# Mutating an antibody Fv against a Tumebacillus STAS domain-containing protein

Target sequence: MLQYRLDVDTNRIYGERAEEILSSQHTHSLERLLPLTKPGFTVLIDLSKLNPEHLTLLTDNHPILLDYGVKRCAYLSSDYGTLGVLMKELRKRVAPPVERGYFTRRHDALRFLIEEKVEYAQ

Starting Fv: VH: EVKLEESGGGLVQPGGSMKLSCVASRFPLRSRAMNWVRQSPEKGLEWVAQIGTPSLGYATHYAESVKGRFTISRDDSKSSVYLQMNNLRAEDTGIYYCTGRPFKNWGQGTLVTVSA VL: DIVMTQAAPSVPVTPGESVSISCRSSKSLQHSNGVNFLYWFLQRPGQSPQLLIYRAAYRASGVPDRFSGSGSGTAFTLRISRVEAEDVGVYYCMQDYETPYTFGAGTKLELK

Co-folded model of the target and the binder:
Amino acid sequence: MLQYRLDVDTNRIYGERAEEILSSQHTHSLERLLPLTKPGFTVLIDLSKLNPEHLTLLTDNHPILLDYGVKRCAYLSSDYGTLGVLMKELRKRVAPPVERGYFTRRHDALRFLIEEKVEYAQ
Amino acid sequence: EVKLEESGGGLVQPGGSMKLSCVASRFPLRSRAMNWVRQSPEKGLEWVAQIGTPSLGYATHYAESVKGRFTISRDDSKSSVYLQMNNLRAEDTGIYYCTGRPFKNWGQGTLVTVSA
Amino acid sequence: DIVMTQAAPSVPVTPGESVSISCRSSKSLQHSNGVNFLYWFLQRPGQSPQLLIYRAAYRASGVPDRFSGSGSGTAFTLRISRVEAEDVGVYYCMQDYETPYTFGAGTKLELK
């Protein structure tokens, strides 16, 4: 199971695998953390060593992220198969307009989350 | 389009019972706490009850005015939230809305009238 | 219980004017991280409540930018710039800092 934490300074929620015993027995609720975010918050989900069954939870949680004004979501795994499955499921089940990225390296995921979009005249 | 639809309201005598339902479409209930809020001309908007998500152990909270008489429940497999109302009183009369935190989506409401 | 007070039951306004609606809470709604758990709703005649402002200052999606929220702690203000006819209705503040969640009594915006 994923355990969530909020870094207030960066306005970012992290979803990571909890310690083995704790992750199988309880989940830290996004509902407790989301009210403490500001609109434009970002999310990093580390899927490393996650069971594919957890992907349904990620898709079910996406609409509430939208309601609180999420800007970008980054999904991190060393397993390309996991990223491919997640990308397919989210595209099928979740409406835009959230920018999503899929990464094998944490540095690339963090860079994506902090990047400012620039509108160009042409 | 996200849609919440309340039903089950109607006329009931004081002391009677009634069960309200709220059905969600295109709105996964598992991810959010769900609430009943009622409205009357005398009291305006009044929060009634909340049921938490599975990750919060389905924790329930009630307004003091309904505690012990009302029971909120949910069935996420049916995308539904319920309010069992027992020992109804005249002051329970109102339009009952279903809404999920952070309160961006509301149903149209169902009218409950408690009258002798 | 946190008491939410909207001192004005109604506010008359001329179209095009700006108006402010006040809400006070009996307890601070501010979390230690600075977030205020205060919401503003508009209820138009015959309709369900519509979220306008969440966390005191942030407009909900689709709400015109003539609506703005401000304040912190125990005192909050909803400002409506250049009021339009569609803005008629009752404005409610609400807190979700702690259960029971509580609403103000409402402030009716009346044209003319």
């Amino acid at each position: 199971m994923l355990q969530y934490r909020l870094d207030v300074d960066t306005n970012r929620i992290y979803g990571e695998r909890a310690e083995e015993i704790l992750s199988s027995q309880h989940t830290h609720s996004l509902e407790r953390l989301l009210p403490l975010t500001k609109p434009g918050f970002t999310v990093l989900i580390d899927l490393s060593k996650l069971n594919p069954e957890h992907l349904t939870l990620l898709t079910d949680n996406h609409p509430i992220l939208l309601d609180y004004g999420v800007k970008r979501c980054a999904y991190l795994s060393s397993d390309y198969g996991t990223l491919g499955v997640l990308m397919k499921e989210l595209r099928k089940r979740v409406a835009p307009p959230v920018e999503r990225g899929y990464f094998t390296r944490r540095h690339d995921a963090l860079r994506f989350l902090i990047e400012e979009k620039v509108e160009y005249a042409q | 389009e996200v849609k919440l639809e309340e039903s089950g309201g109607g006329l009931v005598q004081p002391g009677g019972s009634m069960k309200l339902s709220c059905v969600a479409s295109r709105f996964p209930l598992r991810s959010r706490a769900m609430n009943w809020v009622r409205q009357s001309p005398e009291k305006g908007l009044e929060w009634v009850a909340q049921i938490g998500t599975p990750s919060l152990g389905y924790a329930t909270h009630y307004a003091e005015s309904v505690k012990g008489r009302f029971t909120i429940s949910r069935d996420d497999s049916k995308s539904s939230v319920y309010l069992q109302m027992n020992n109804l009183r005249a002051e329970d009369t109102g339009i009952y809305y279903c809404t999920g935190r952070p309160f961006k989506n509301w149903g149209q409401g169902t009218l409950v009238t408690v009258s002798a | 219980d946190i008491v939410m007070t909207q001192a004005a039951p109604s506010v008359p306004v001329t179209p095009g004017e700006s108006v402010s609606i006040s809400c006070r809470s009996s307890k601070s709604l501010q979390h230690s991280n600075g977030v205020n758990f205060l919401y503003w709703f508009l209820q138009r005649p015959g309709q369900s409540p519509q979220l306008l402002i969440y966390r005191a200052a942030y407009r909900a999606s689709g709400v015109p930018d003539r609506f703005s929220g401000s304040g912190s702690g125990t005192a909050f203000t909803l400002r409506i710039s250049r009021v339009e006819a569609e803005d008629v209705g009752v404005y409610y503040c609400m807190q979700d800092y702690e259960t029971p969640y509580t609403f103000g009594a409402g402030t009716k915006l009346e044209l003319k």

The site on this STAS domain-containing protein spans two helical stretches and neighbouring loops. The heavy chain (HC) starts against target Ser29, Glu31, Arg32 and the stretch from Asp60 to Tyr68, while the light chain (LC) covers target Pro35 to Pro39. Numbering is sequential along each chain, with no antibody scheme. All structures and binding changes here are computed, and none is measured in the lab.

## Trial 1: valine in place of HC Ser31 and HC Leu56

With both valines, predicted association is favored over the starting design, and this becomes the current lead. HC Val31 keeps target Ile64, a plausible nonpolar partner, but leaves Asn61. HC Val56 keeps target Glu31 and Arg32 but leaves Ser29. Contacts only shrink, so they do not readily explain the gain.

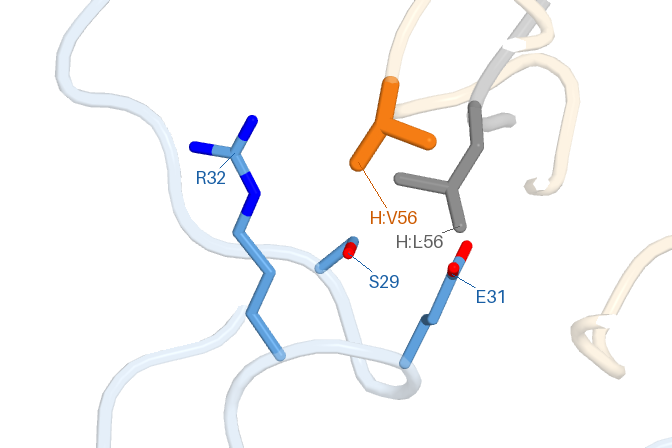
Valine in place of HC Leu56 by target Ser29, Glu31 and Arg32, with the old side chain gray, the new orange and target residues blue. In every panel, a dashed line is a polar contact in that particular model; some don't hold up in repeat predictions, and the text doesn't count them.

## Trial 2: methionine in place of HC Ser55 and HC Asn105, tyrosine in place of LC Arg55, isoleucine in place of LC Tyr58

The predicted effect on binding is strongly negative, with no reliable pose. In the current lead, LC Arg55 hydrogen-bonds to the backbone of target Pro35 and Thr37, and HC Ser55 to target Ser29. Removing these polar groups may be costly, but the four mutations cannot be separated.

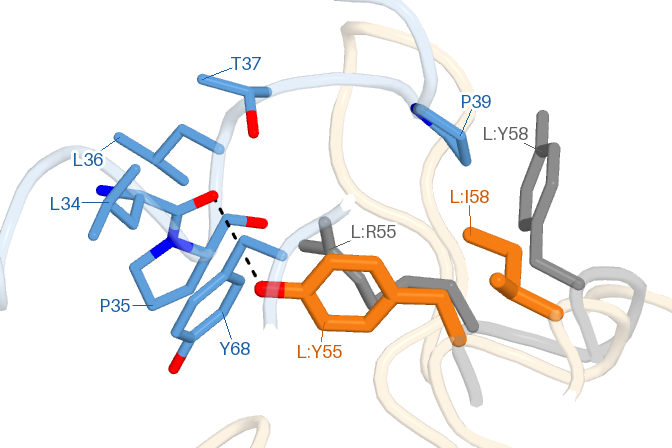
Tyrosine in place of LC Arg55 and isoleucine in place of LC Tyr58, near target Pro35, Thr37, Pro39 and Tyr68.

## Trial 3: asparagine in place of HC Arg30, histidine in place of HC Arg101, serine in place of HC Pro102, glycine in place of LC Arg55

The bottom line is much poorer predicted binding, and the Fv cannot be placed with confidence. The original residues supply a salt bridge to target Asp60 (HC Arg30), packing on target Pro35, Asp67 and Tyr68 (CDR-H3), and the LC Arg55 backbone bonds. Any of these could matter.

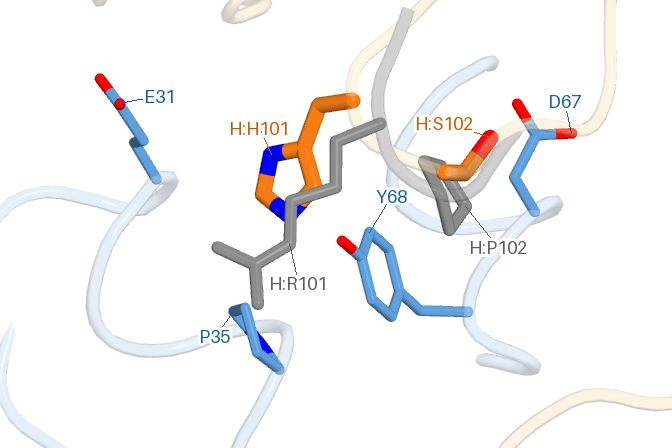
Histidine in place of HC Arg101 and serine in place of HC Pro102, overlaid on the earlier pose near target Glu31, Pro35, Asp67 and Tyr68.

## Trial 4: lysine in place of HC Ala33, valine in place of LC Tyr58

Carrying this pair, the Fv is predicted to bind less well than the current lead. HC Lys33 meets target Glu31 without forming a salt bridge, and LC Val58 still touches target Pro39. The LC gains hydrogen bonds, but HC Thr53 loses its hold on target Glu31, perhaps crowded out by the lysine.

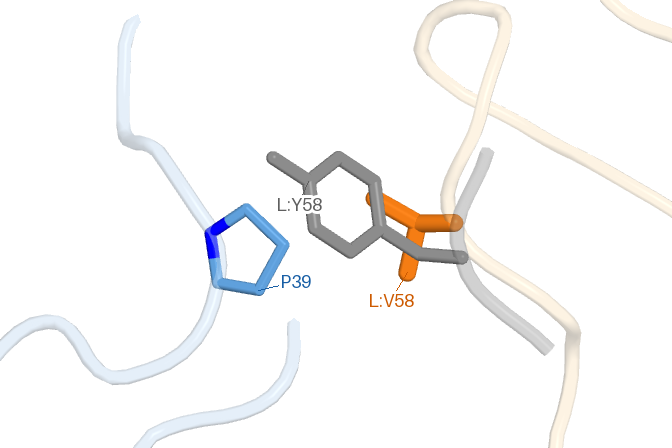
Valine in place of LC Tyr58, beside target Pro39.

## Trial 5: serine in place of HC Pro102, glycine in place of LC Arg55

If these mutations were made, binding would probably be severely compromised. HC Ser102 keeps its packing and adds a hydrogen bond to target Asp67, but LC Gly55 makes no lasting contact and the pose shifts. Even without the other two mutations of trial 3, the pair brings a large predicted loss.

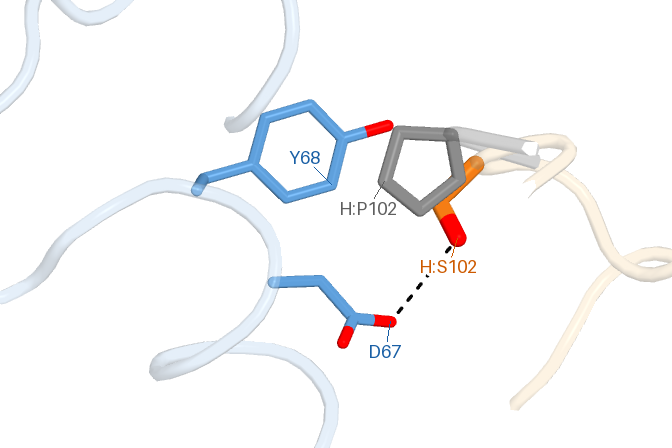
Serine in place of HC Pro102, beside target Asp67 and Tyr68.

## Trial 6: arginine in place of HC Lys104, tyrosine in place of LC Val35

Introduced into the current lead, these produce a large predicted loss in binding and no dependable pose. HC Lys104 pairs with target Asp67 in the lead, and LC Val35 rests on target Lys38. The charge is conserved, so added bulk is a possible cause.

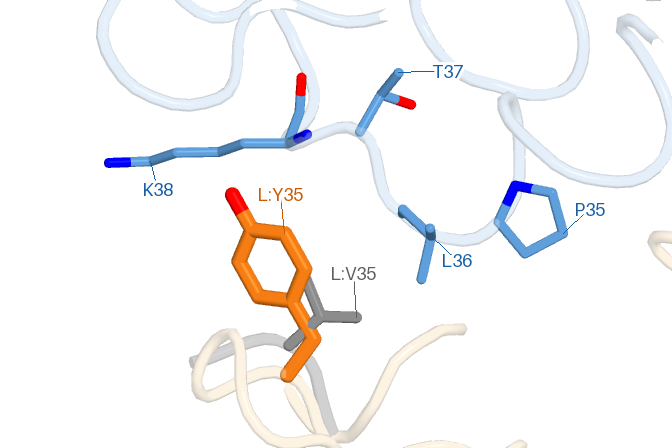
Tyrosine in place of LC Val35, near target Pro35 to Lys38.

## Trial 7: histidine in place of HC Val56, valine in place of LC Arg55

For this variant, predicted association is strongly disfavored relative to the current lead. HC His56 gains hydrogen bonds to target Ser29 and Arg32, but LC Val55 only grazes target Pro35, and HC Thr53 releases target Glu31. The new bonds apparently cannot replace those lost.

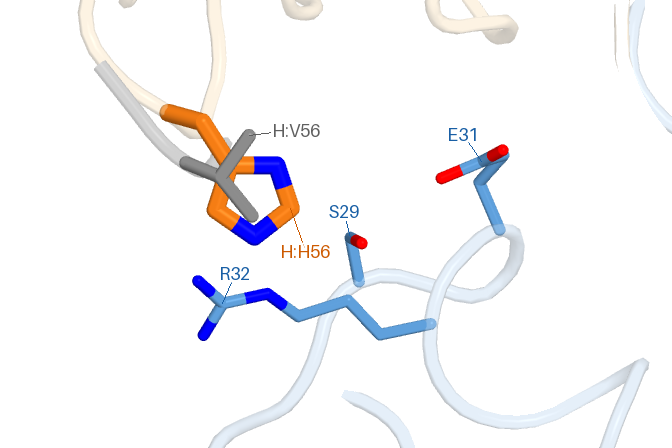
Histidine in place of HC Val56, near target Ser29, Glu31 and Arg32.

## Trial 8: tyrosine in place of HC Arg30, tryptophan in place of HC Pro102

The modelled effect on binding is sharply negative, and the pose is uncertain. Tyrosine cannot make the salt bridge to target Asp60, and tryptophan may be too large where proline fits against target Asp67 and Tyr68.

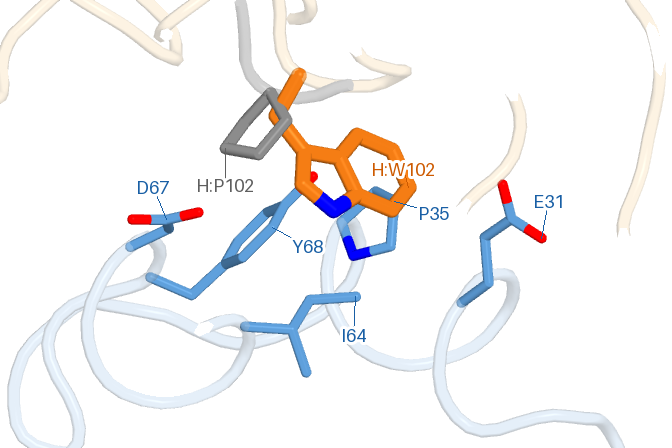
Tryptophan in place of HC Pro102, near target Pro35, Ile64, Asp67 and Tyr68.

## Trial 9: phenylalanine in place of HC Arg32, glutamate in place of HC Gly52

The net result is improved predicted binding, and the pair joins the current lead. HC Phe32 gives up a salt bridge to target Asp67 but covers Pro63 as well as Ile64. Where glycine only brushes target Glu31, HC Glu52 forms a salt bridge with target Arg32. Together these appear to outweigh the like charge of target Glu31 and the loss of the HC Lys104 bridge to target Asp67.

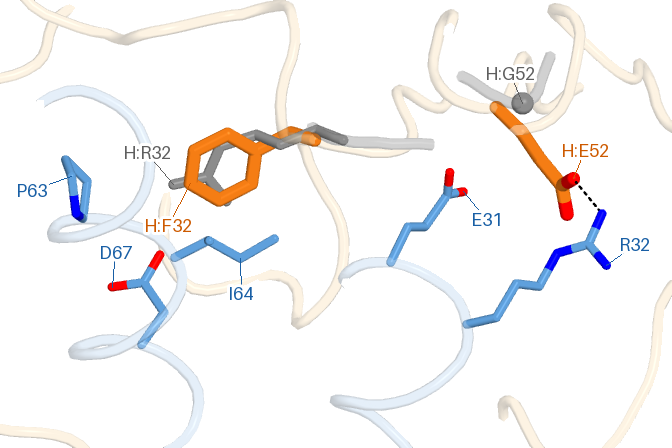
Phenylalanine in place of HC Arg32 and glutamate in place of HC Gly52, near target Glu31, Arg32, Pro63, Ile64 and Asp67.

## Trial 10: tyrosine in place of HC Val31, lysine in place of HC Val56

With these mutations, the Fv is greatly impaired in predicted binding. HC Tyr31 extends its packing to target Leu30 and Asn61. However, HC Lys56 puts positive charge beside target Arg32 and the HC Glu52 salt bridge disappears, suggesting an electrostatic penalty.

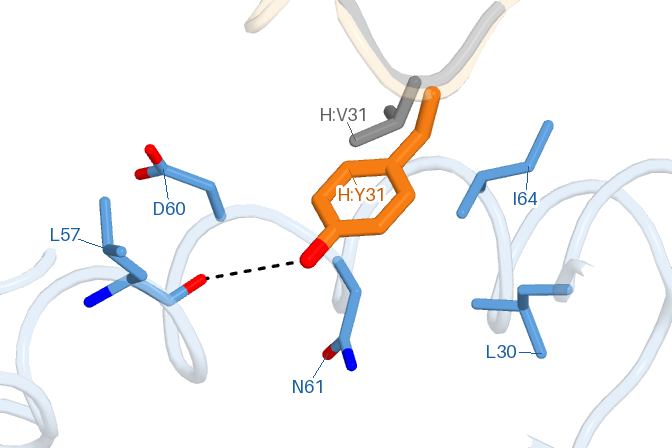
Tyrosine in place of HC Val31, near target Leu30, Asp60, Asn61 and Ile64.

## Trial 11: lysine in place of HC Arg30, valine in place of HC Ala33, threonine in place of HC Glu52, histidine in place of LC Ala60

Were these made, binding would be expected to weaken. HC Lys30 keeps the bridge to target Asp60 but loses Leu57, while HC Thr52 gives up the bridge to target Arg32. Either loss could contribute. HC Val33 still touches target Glu31, and LC position 60 has no steady contact either way.

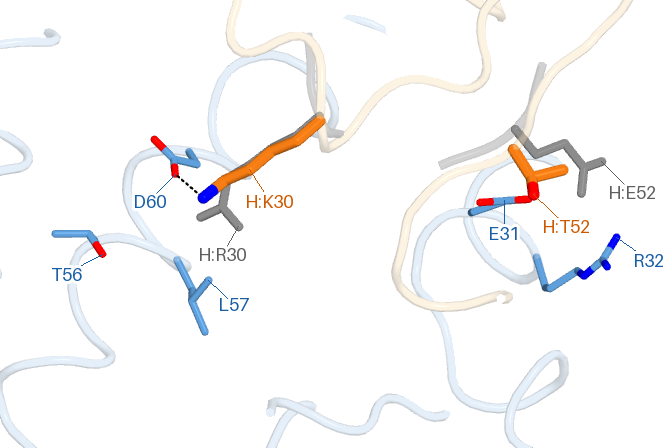
Lysine in place of HC Arg30 and threonine in place of HC Glu52, near target Glu31, Arg32, Leu57 and Asp60.

## Trial 12: lysine in place of HC Pro54, threonine in place of HC Val56, leucine in place of LC Val35, tyrosine in place of LC Phe37

These produce a predicted gain in binding, and all four enter the current lead. LC Tyr37 keeps its packing on target Pro35 and adds a hydrogen bond to that residue's backbone. HC Thr56 and LC Leu35 retain target Arg32 and Lys38, respectively. HC Lys54 makes no steady contact, but neighbouring Ser55 now packs against target His28 and Ser29. No single mutation can be credited.

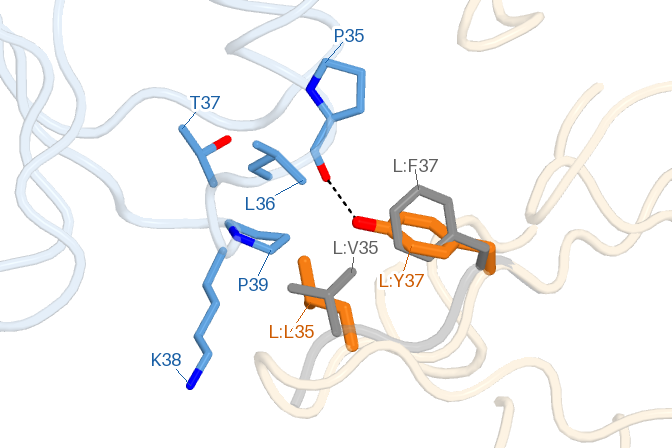
Leucine in place of LC Val35 and tyrosine in place of LC Phe37, along target Pro35 to Pro39.

## Trial 13: leucine in place of HC Glu52, tyrosine in place of LC Arg55

Predicted association is heavily disfavored against the current lead, with no trustworthy pose. Leucine cannot pair with target Arg32, and tyrosine is unlikely to reproduce arginine's bonds to the backbone of target Pro35 and Thr37.

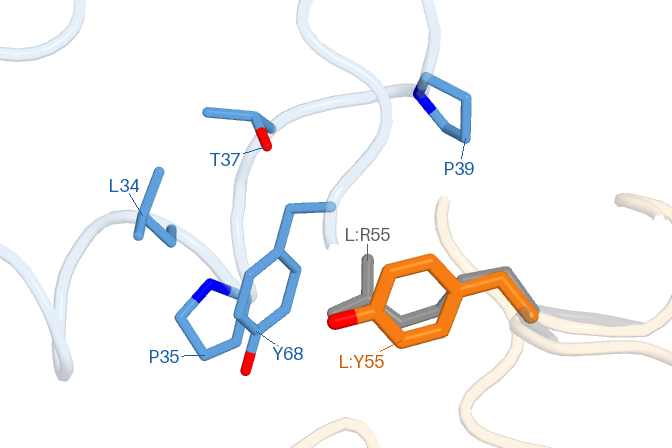
Tyrosine in place of LC Arg55, overlaid on the earlier pose near target Pro35, Thr37 and Tyr68.

## Trial 14: tyrosine in place of HC Pro28 and HC Arg30, arginine in place of HC Glu52, isoleucine in place of LC Tyr58

The computed effect on binding is very negative, and no pose is credible. The mutations remove the charge partners of target Asp60 and Arg32, and alter residues that pack on target Pro63 and Pro39. HC Arg52 might also repel target Arg32.

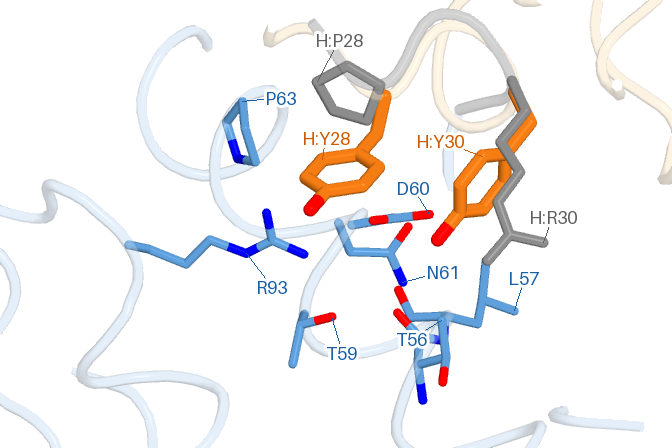
Tyrosine in place of HC Pro28 and HC Arg30, overlaid on the earlier pose near target Leu57, Asp60 and Pro63.

## Trial 15: leucine in place of HC Ala59, glycine in place of LC Asn33

On balance, predicted binding is poorer. HC Leu59, like alanine, only skims target Arg32. LC Gly33 loses the hydrogen bonds to target Leu36 and Lys38, and HC Ser55 loses its bond to target Ser29, which plausibly explains the decline.

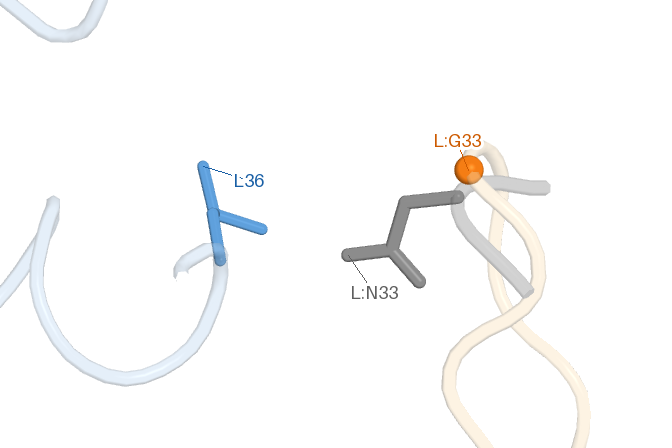
Glycine in place of LC Asn33, beside target Leu36.

## Trial 16: lysine in place of HC Arg30, tyrosine in place of HC Phe32 and LC Leu35, phenylalanine in place of LC Tyr37

Carrying these, the Fv is impaired in modelled binding relative to the current lead. HC Tyr32 hydrogen-bonds to target Ile64 and Asp67, and LC Tyr35 packs more widely. These gains seem insufficient against the lost packing on target Leu57 and Pro63 and the missing LC Tyr37 bond to target Pro35.

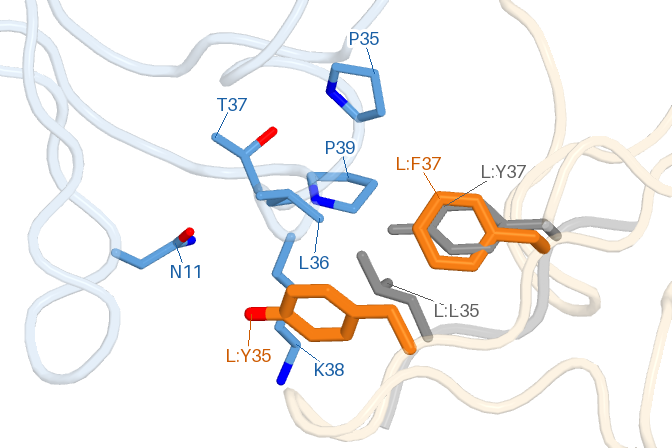
Tyrosine in place of LC Leu35 and phenylalanine in place of LC Tyr37, along target Pro35 to Pro39.

## The resulting design and what the target wants

The best design comes from trial 12. It carries HC Val31, Phe32, Glu52, Lys54 and Thr56 with LC Leu35 and Tyr37. Its interface is modelled with confidence, and its predicted binding is far better than at the start.

Final Fv: VH: EVKLEESGGGLVQPGGSMKLSCVASRFPLRVFAMNWVRQSPEKGLEWVAQIETKSTGYATHYAESVKGRFTISRDDSKSSVYLQMNNLRAEDTGIYYCTGRPFKNWGQGTLVTVSA VL: DIVMTQAAPSVPVTPGESVSISCRSSKSLQHSNGLNYLYWFLQRPGQSPQLLIYRAAYRASGVPDRFSGSGSGTAFTLRISRVEAEDVGVYYCMQDYETPYTFGAGTKLELK

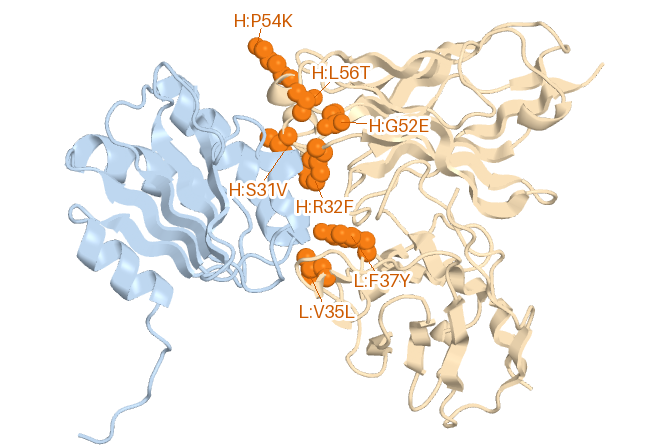
The final complex, with the target pale blue, the Fv pale orange and side chains that differ from the start as orange spheres.

The predictions favor hydrogen-bond donors along the backbone of target Pro35 to Lys38, supplied by LC Arg55, Asn33 and Tyr37. Every variant replacing LC Arg55 fares far worse, although none changes it alone. They also favor HC Arg30 against target Asp60 and Leu57, HC Glu52 against target Arg32, and HC Thr53 bonded to target Glu31.

Nonpolar HC Val31 and Phe32 appear to suit target Ile64, with the ring also covering Pro63. Compact HC Pro102 suits target Asp67 and Tyr68, and a small uncharged residue seems best at HC position 56. With the caution that mutations always come in groups, the predictions argue against positive charge beside target Arg32, larger residues at HC position 33, and trading these anchors for extra contacts elsewhere.